Design review of a minibinder against the TPTE2 C2 domain

A tryptophan on a beta strand marks this site on the C2 tensin-type domain of human TPTE2, a phosphatidylinositol 3,4,5-trisphosphate 3-phosphatase. Around it lie phenylalanines, an asparagine, and acidic and basic side chains. All structures and binding outcomes here are computational predictions, not experimental measurements.

Target sequence: RRILFIKRFIIYSIRGDVCDLKVQVVMEKKVVFSSTSLGNCSILHDIETDKILINVYDGPPLYDDVKVQFFSSNLPKYYDNCPFFFWFNTSFIQNNRLCLPRNELDNPHKQKAWKIYPPEFAVEILFGEK

Starting binder, 69 residues: PSEKDIQLIEGIKEVASVIDLFASGKISGKEAMRRYRESRDKLDNFGDSPLKEIVLMLLKILQVLIENN

Predicted complex (target, then binder):
């Protein structure tokens, strides 16, 4: 079992009209982090580079299977009520970094999602061990 | 058996195959990790059930094998 802490999310090539992106992290069927909670993170929308940077403060310890879910009012929802999600296992993380391009952000509706997200869309997570 | 049950049984067979392929050296740890995540993502299409728990148990076994290699 490898324990990791999320330090930063980077969302690449997001549409400029997505202004309310939210992230939740789920472990053992419980939401253990939400970007909407006060004091949990800072969010910067870098319009010049079309990125959203989410810096996480004092995130919870994560281990084994972890689900990351993204929400926005400007993105279509599918039957799980979120635009997309992915799972990772902390034991598989190399170099304290995970980067998933659009085609690896699978959910059951990815053909419809690909009409909305550009090919350069990706999610990156930077981890720390403390 | 329901269509969801048939899909979960296929999931069991898929993860069991990955375990066998990885343990026998026929696929890399990276490929085993990729197939692990693919299977885990698909499970979100299913509600709680004994068959889903079997897939999760097999995924845990695969994780331990990858960790110890």
């Amino acid at each position: 079992r490898r324990i990791l802490f999320i330090k930063r999310f980077i969302i690449y090539s997001i549409r400029g009209d997505v202004c309310d992106l939210k992230v939740q992290v789920v472990m053992e069927k419980k939401v253990v982090f939400s970007s909407t909670s006060l004091g949990n993170c800072s969010i910067l929308h870098d319009i010049e580079t079309d990125k959203i940077l989410i810096n996480v403060y004092d995130g919870p310890p994560l281990y084994d299977d972890v689900k990351v879910q993204f929400f926005s009012s400007n993105l279509p929802k599918y039957y799980d009520n979120c635009p997309f999600f992915f799972w990772f296992n902390t034991s598989f993380i190399q170099n304290n970094r995970l980067c998933l391009p659009r085609n690896e952000l699978d959910n059951p509706h990815k053909q419809k999602a690909w009409k909305i997200y550009p090919p350069e869309f990706a999610v990156e997570i930077l981890f720390g061990e403390k | 058996p329901s269509e969801k049950d048939i899909q979960l049984i296929e999931g069991i067979k898929e993860v069991a195959s990955v375990i066998d392929l990885f343990a026998s050296g026929k696929i890399s740890g990276k490929e085993a990790m990729r197939r692990y995540r693919e299977s885990r993502d698909k499970l979100d299409n299913f509600g709680d059930s004994p068959l889903k728990e079997i897939v999760l148990m097999l995924l845990k076994i695969l994780q331990v094998l990858i960790e110890n290699n």

The binder's second helix lies across target Trp87 and Phe92, while its third meets target Asp64, Asn89, Ser91 and Phe92. Each mutation is made in the working design, the best binder so far, and its effect is computed relative to that design.

The likely effect of p.Gln63Glu is that predicted binding gets much weaker. On the third helix, binder Gln63 hydrogen-bonds to target Asp64 and Asn89 and rests against Phe92. With glutamate, the model cannot place the binder reliably. The shape hardly changes, so the probable cause is a negative charge replacing a hydrogen-bond donor beside target Asp64.

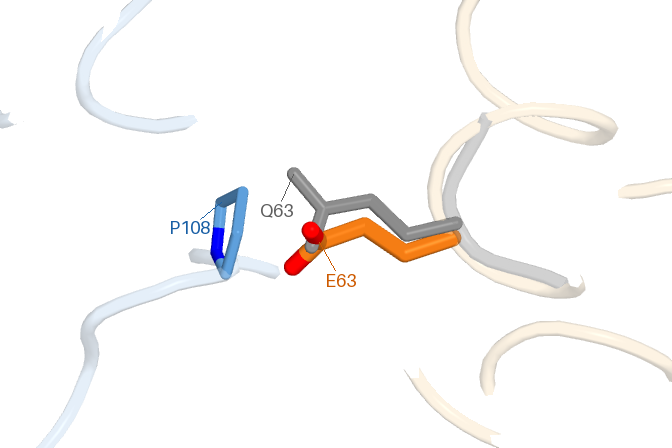
Binder p.Gln63Glu, with the old binder laid onto the new pose, the old side chain gray, the new one orange and target Pro108 blue. The close-ups each come from a single predicted structure, whose polar contacts are dashed; some don't hold up in repeat predictions, and the text doesn't count them.

The model suggests that p.Met33Ile leaves affinity for the target higher than before. Both side chains reach from the second helix to target Phe92, and binder Arg37 gains a hydrogen bond to the backbone of target Trp87. The stiffer, branched isoleucine may give the phenyl ring a steadier surface. Ile33 joins the working design.

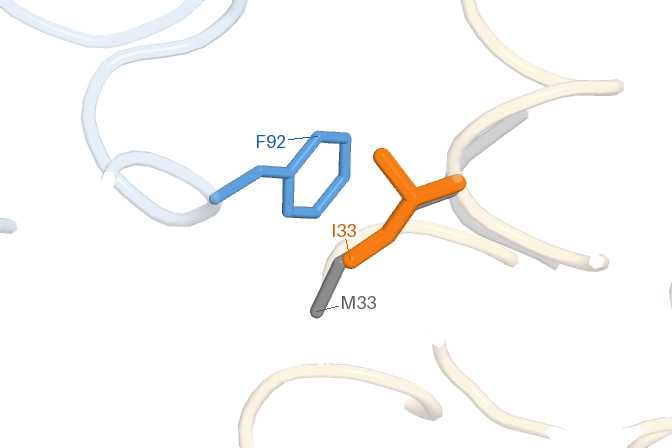
Binder p.Met33Ile beside target Phe92.

The model says p.Arg37Tyr weakens the interface. Binder Arg37, on the second helix, forms a salt bridge with target Glu104, bonds to the backbone of Trp87 and Glu104, and touches Leu100. Tyrosine instead lies against target Trp87, Phe88 and Phe92 and bonds to the Asn89 backbone. The aromatic contacts apparently do not repay the loss of the charge pair.

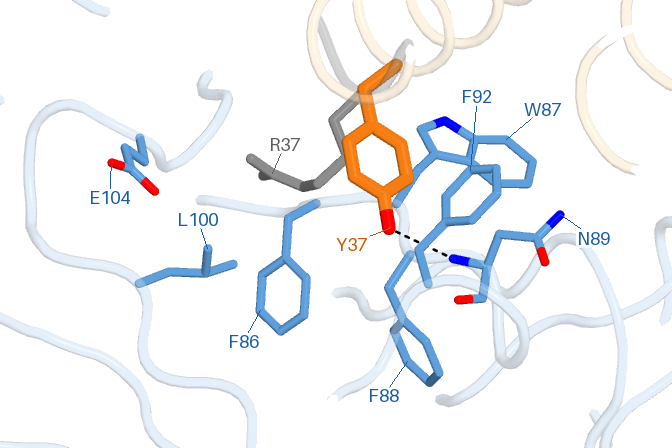
Binder p.Arg37Tyr with target Trp87, Phe88, Asn89, Phe92 and Glu104.

Set against the working design, the p.Gln63Ser variant is predicted to bind more weakly. Serine still touches target Phe92 but gives up the hydrogen bonds to Asp64 and Asn89, and binder Tyr36 also loses its bond to target Asn89. Though polar, serine seems too short to reach glutamine's partners.

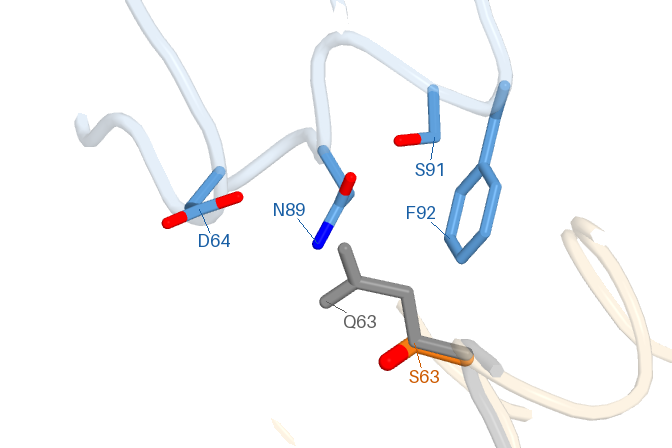
Binder p.Gln63Ser with target Asp64, Asn89, Ser91 and Phe92.

The expected effect of p.Arg40Tyr is far weaker binding. Binder Arg40, on the second helix, pairs with target Asp65 and lies against Trp87, and the tyrosine variant has no dependable docked arrangement. Arginine plausibly suits this spot by offering both a positive charge to the acid and a broad surface to the indole ring.

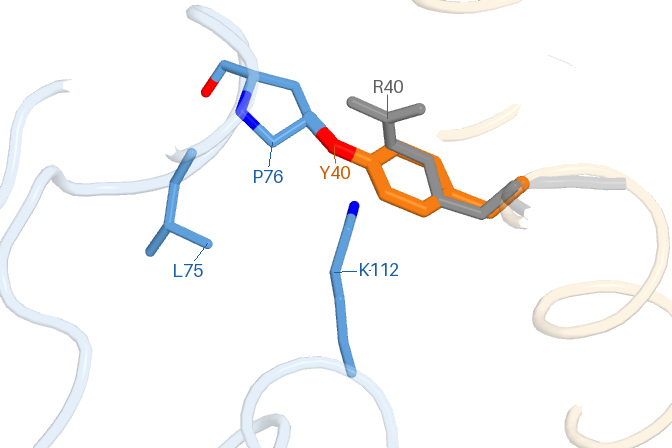
Binder p.Arg40Tyr, old binder overlaid on the new pose, with target Leu75, Pro76 and Lys112.

The model suggests that p.Gln63Arg leaves affinity lower than before. Arginine stays in contact with target Asn89 and Phe92 but makes none of glutamine's hydrogen bonds, and binder Lys60 loses its salt bridge to target Asp64. A positive charge near an acid does not guarantee a pairing, and the amide's geometry appears to matter more.

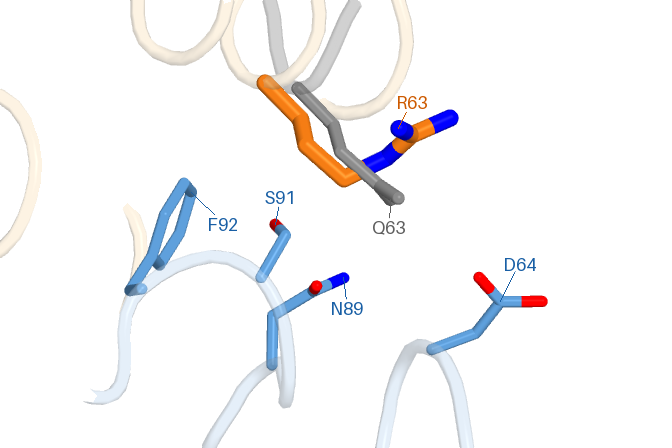
Binder p.Gln63Arg with target Asp64, Asn89, Ser91 and Phe92.

The model says p.Asp41Leu leaves the interface about as strong as it was. Binder Asp41, on the second helix, bonds to the backbone of target Trp87 but sits close to the like-charged Asp106. Leucine sheds both the bond and the repulsion and touches target Phe85 and Asp106, while binder Arg37 and Asp44 lose some contacts. Gains and losses may simply cancel, and the mutation is not kept.

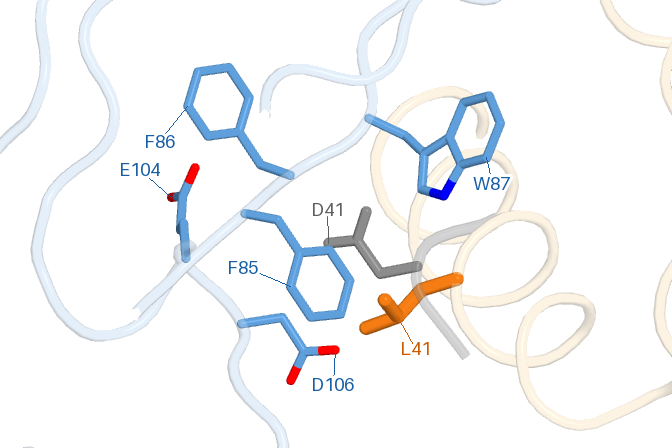
Binder p.Asp41Leu with target Phe85, Trp87 and Asp106.

Compared with the working design, the p.Asp44Gly variant is predicted to bind far more weakly. Binder Asp44, on the second helix, forms a salt bridge with target Lys67, hydrogen-bonds to Trp87, and sits against both Trp87 and Phe85. Glycine has no side chain to do this and may also loosen the helix. The binder's placement becomes uncertain.

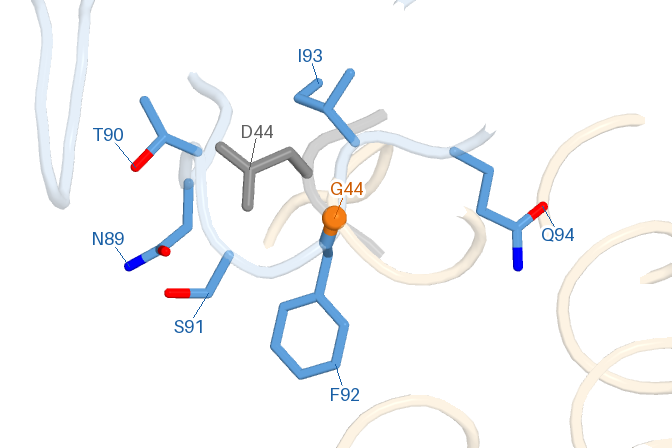
Binder p.Asp44Gly, old binder overlaid on the new pose, with target Asn89 through Gln94.

The likely effect of p.Asp44Ala is that modelled binding gets much weaker, and no convincing complex emerges. Alanine favors helices, so backbone flexibility alone is unlikely to explain the glycine result. Both variants lack the carboxylate that engages target Lys67 and Trp87.

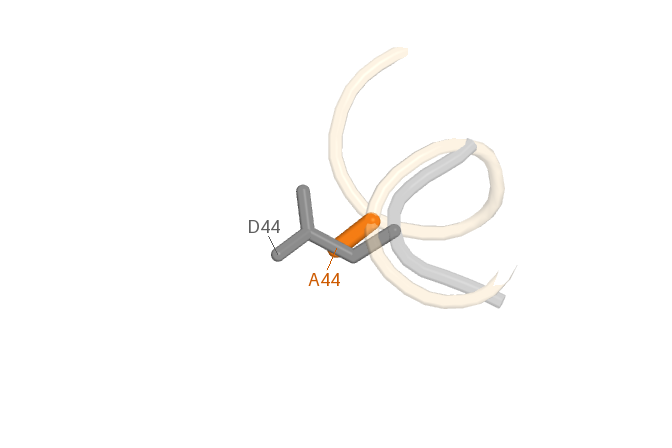
Binder p.Asp44Ala, old binder overlaid on the new pose, with no target residue near enough to draw.

The model suggests that p.Ser39Asn leaves affinity about where it was. Neither residue at this second-helix position keeps a lasting contact with the target. Binder Asp41 picks up target Pro108 and binder Asp44 picks up target Tyr79, without evident benefit. The working design retains serine.

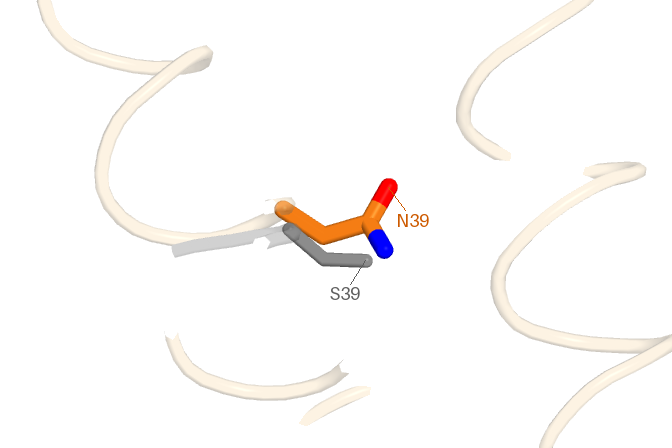
Binder p.Ser39Asn, with no target residue near enough to draw.

The model says p.Asp44Trp greatly weakens the interface. Aspartate's bonds to target Lys67 and Trp87 give way to a complex too uncertain to interpret. A large aromatic fares as poorly as the small replacements despite the neighboring target rings, which points to a need for the short acid itself.

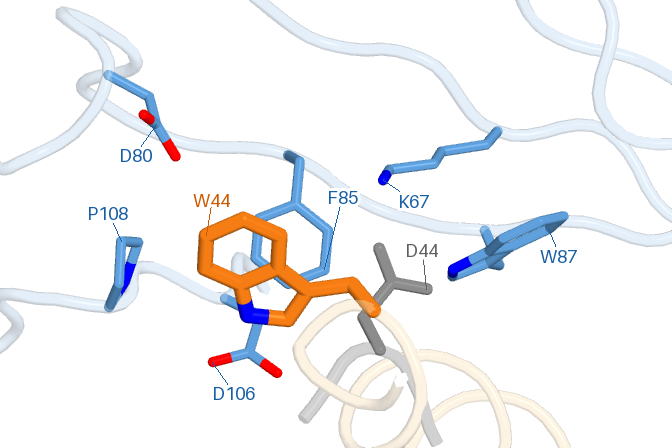
Binder p.Asp44Trp with target Lys67, Phe85, Trp87 and Asp106.

Against the working design, the p.Tyr36His variant is computed to bind far more weakly. Binder Tyr36, on the second helix, hydrogen-bonds to target Asp65 and Asn89 while leaning on Phe92. With histidine, the model settles on no trustworthy binding mode. The smaller ring probably cannot span the partners that tyrosine's ring and hydroxyl reach together.

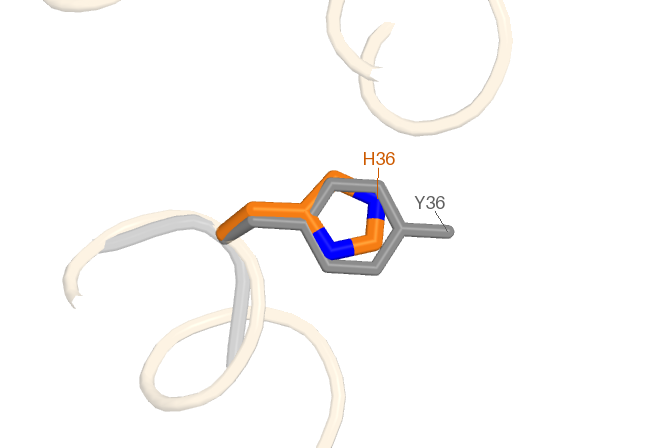
Binder p.Tyr36His, old binder overlaid on the new pose, with no target residue near enough to draw.

The expected effect of p.Asp48Tyr is weaker binding. Binder Asp48 reaches from a loop to form a salt bridge with target Lys29, whereas tyrosine finds no consistent partner. No other contacts change, so this charge pair seems to contribute in its own right.

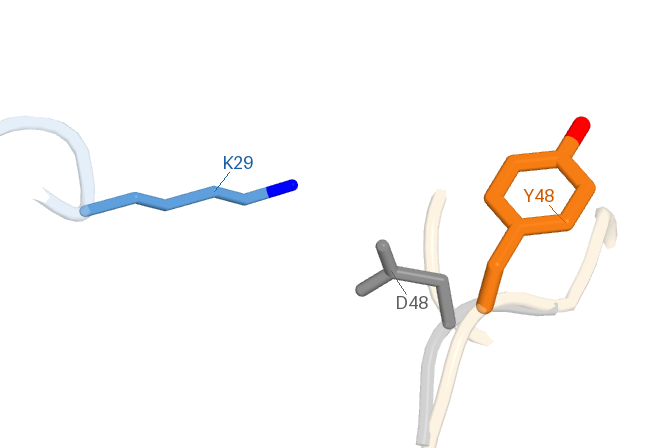
Binder p.Asp48Tyr with target Lys29.

The model suggests that p.Gln63Ala lowers affinity. Alanine keeps the contact with target Phe92 but cannot bond to Asp64 or Asn89, and binder Arg37 loses its backbone bonds to the target. As with serine and arginine, touching target Phe92 appears insufficient without the amide's hydrogen bonds.

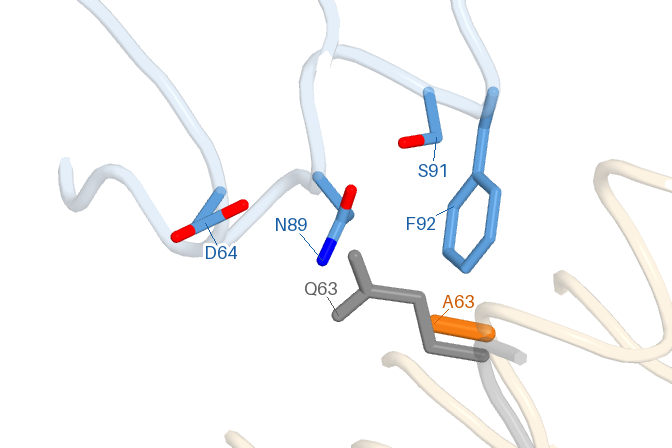
Binder p.Gln63Ala with target Asp64, Asn89, Ser91 and Phe92.

The model says p.Asp41Ala strengthens the interface. Alanine only grazes target Phe85, Trp87 and Asp106. Aspartate's backbone bond to target Trp87 goes, as do some contacts of binder Arg37, so new contacts do not explain the gain. Alanine may relieve the repulsion from target Asp106 without adding leucine's bulk. Ala41 is carried forward alongside Ile33.

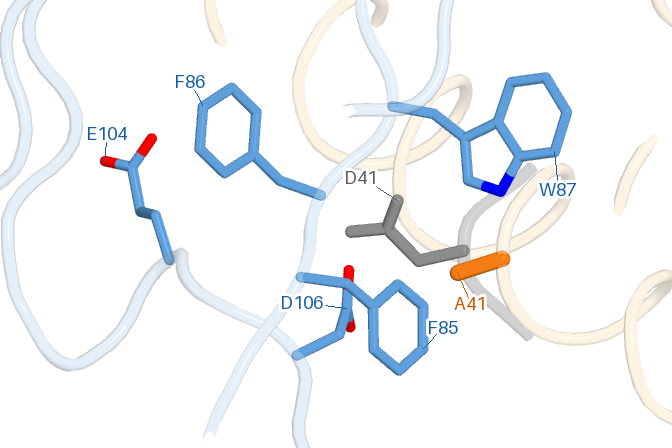
Binder p.Asp41Ala with target Phe85, Trp87 and Asp106.

Next to the working design, the p.Glu38Lys variant is predicted to bind more tightly. Binder Glu38, on the second helix, has no stable target partner. Lysine forms a salt bridge with target Asp106 and hydrogen-bonds to the backbone of Glu104 and Leu105. The charge reversal likely helps because an ammonium group complements both the acids and the backbone carbonyls there. Lys38 enters the working design.

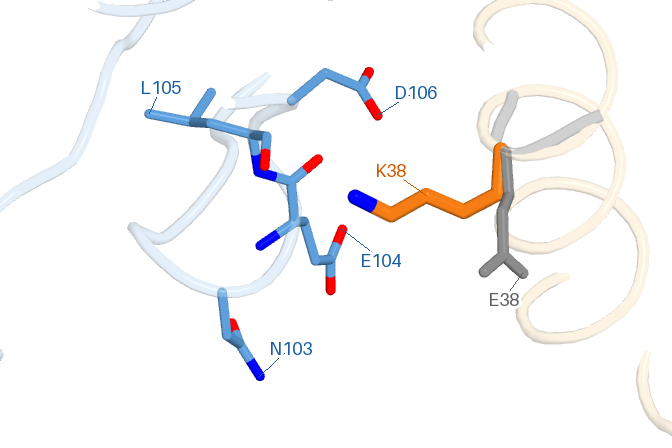
Binder p.Glu38Lys with target Asn103, Glu104, Leu105 and Asp106.

The likely effect of p.Ala41Met is that predicted binding gets weaker. Binder Ala41 now sits against target Phe85 and Asp106, while methionine contacts Phe85 and Trp87. Binder Lys38 shifts its backbone bond from target Glu104 to Asn103 and comes near the positive target Lys110. The longer side chain may be disturbing its neighbor's fit, and alanine stays.

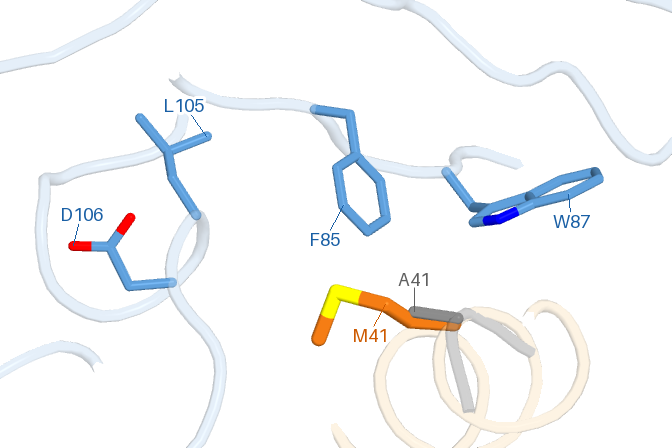
Binder p.Ala41Met with target Phe85, Trp87, Leu105 and Asp106.

The model suggests that p.Gly29Lys leaves affinity essentially unchanged. Binder Gly29, on the second helix, has no persistent target contact, and lysine merely brushes target Gln94. The position seems too peripheral for this charge to matter, and glycine remains.

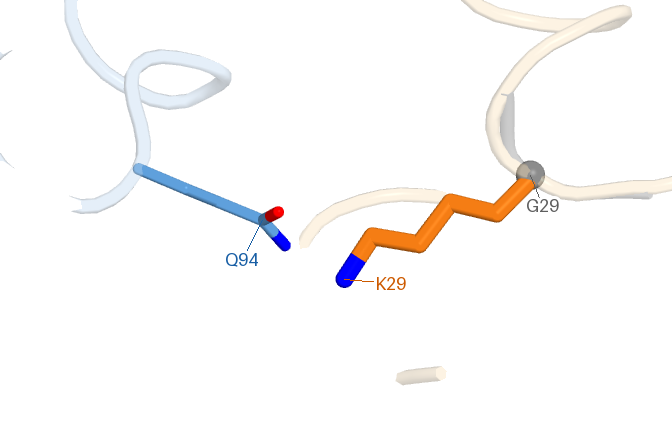
Binder p.Gly29Lys with target Gln94.

The model says p.Glu67Tyr leaves the interface at about the same strength. Binder Glu67, on the third helix, touches and hydrogen-bonds to target Ser91, and tyrosine keeps only the touch. Binder Gln63 also loses hold of target Asn89. The contacts do not explain why these losses are tolerated. The mutation is not adopted.

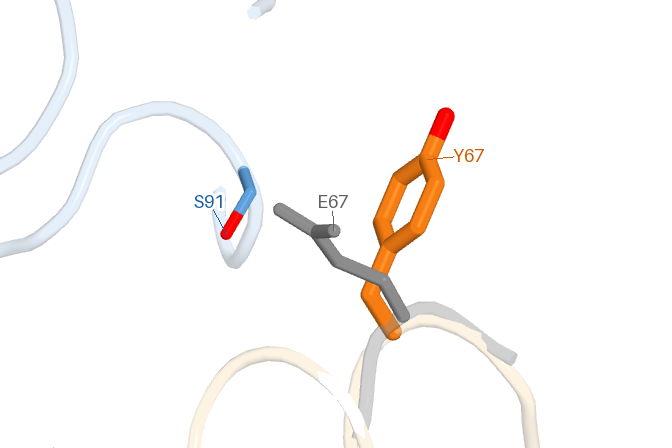
Binder p.Glu67Tyr with target Ser91.

The best design overall combines p.Met33Ile, p.Glu38Lys and p.Asp41Ala. It is predicted to bind far better than the starting binder, with a confidently modelled interface.

Final sequence: PSEKDIQLIEGIKEVASVIDLFASGKISGKEAIRRYRKSRAKLDNFGDSPLKEIVLMLLKILQVLIENN

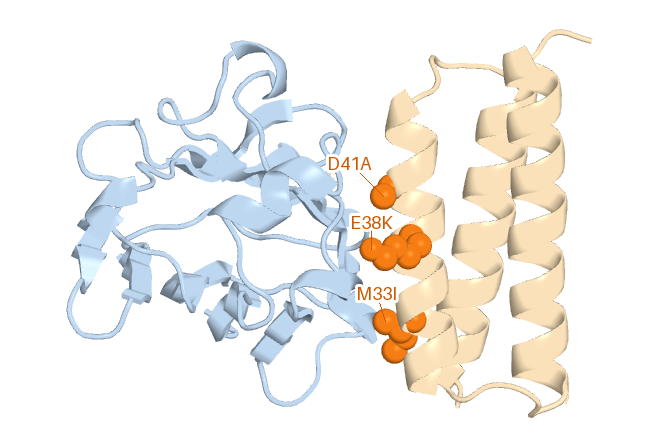
The whole final complex, with the target pale blue, the binder pale orange and the side chains that differ from the start as orange spheres.

The predictions favor a binder built around Tyr36, Arg40, Asp44 and Gln63. The tyrosine links target Asp65, Asn89 and Phe92, the arginine serves target Asp65 and Trp87, the aspartate joins target Lys67 and Trp87, and the glutamine offers a neutral amide to target Asn89 and its surroundings. Every replacement tried at these positions lowers predicted binding, severely so at 36, 40 and 44 and with an acid at 63.

Around that core, the predictions favor complementary charges: binder Arg37 and Lys38 toward target Glu104 and Asp106, and binder Asp48 toward target Lys29. They also prefer a branched hydrophobic isoleucine at binder position 33 and a small, uncharged alanine at 41. They argue against an acid or a bulky side chain at 41, and against trading the salt bridges at 37, 40, 44 or 48 for aromatic rings, however aromatic the site looks.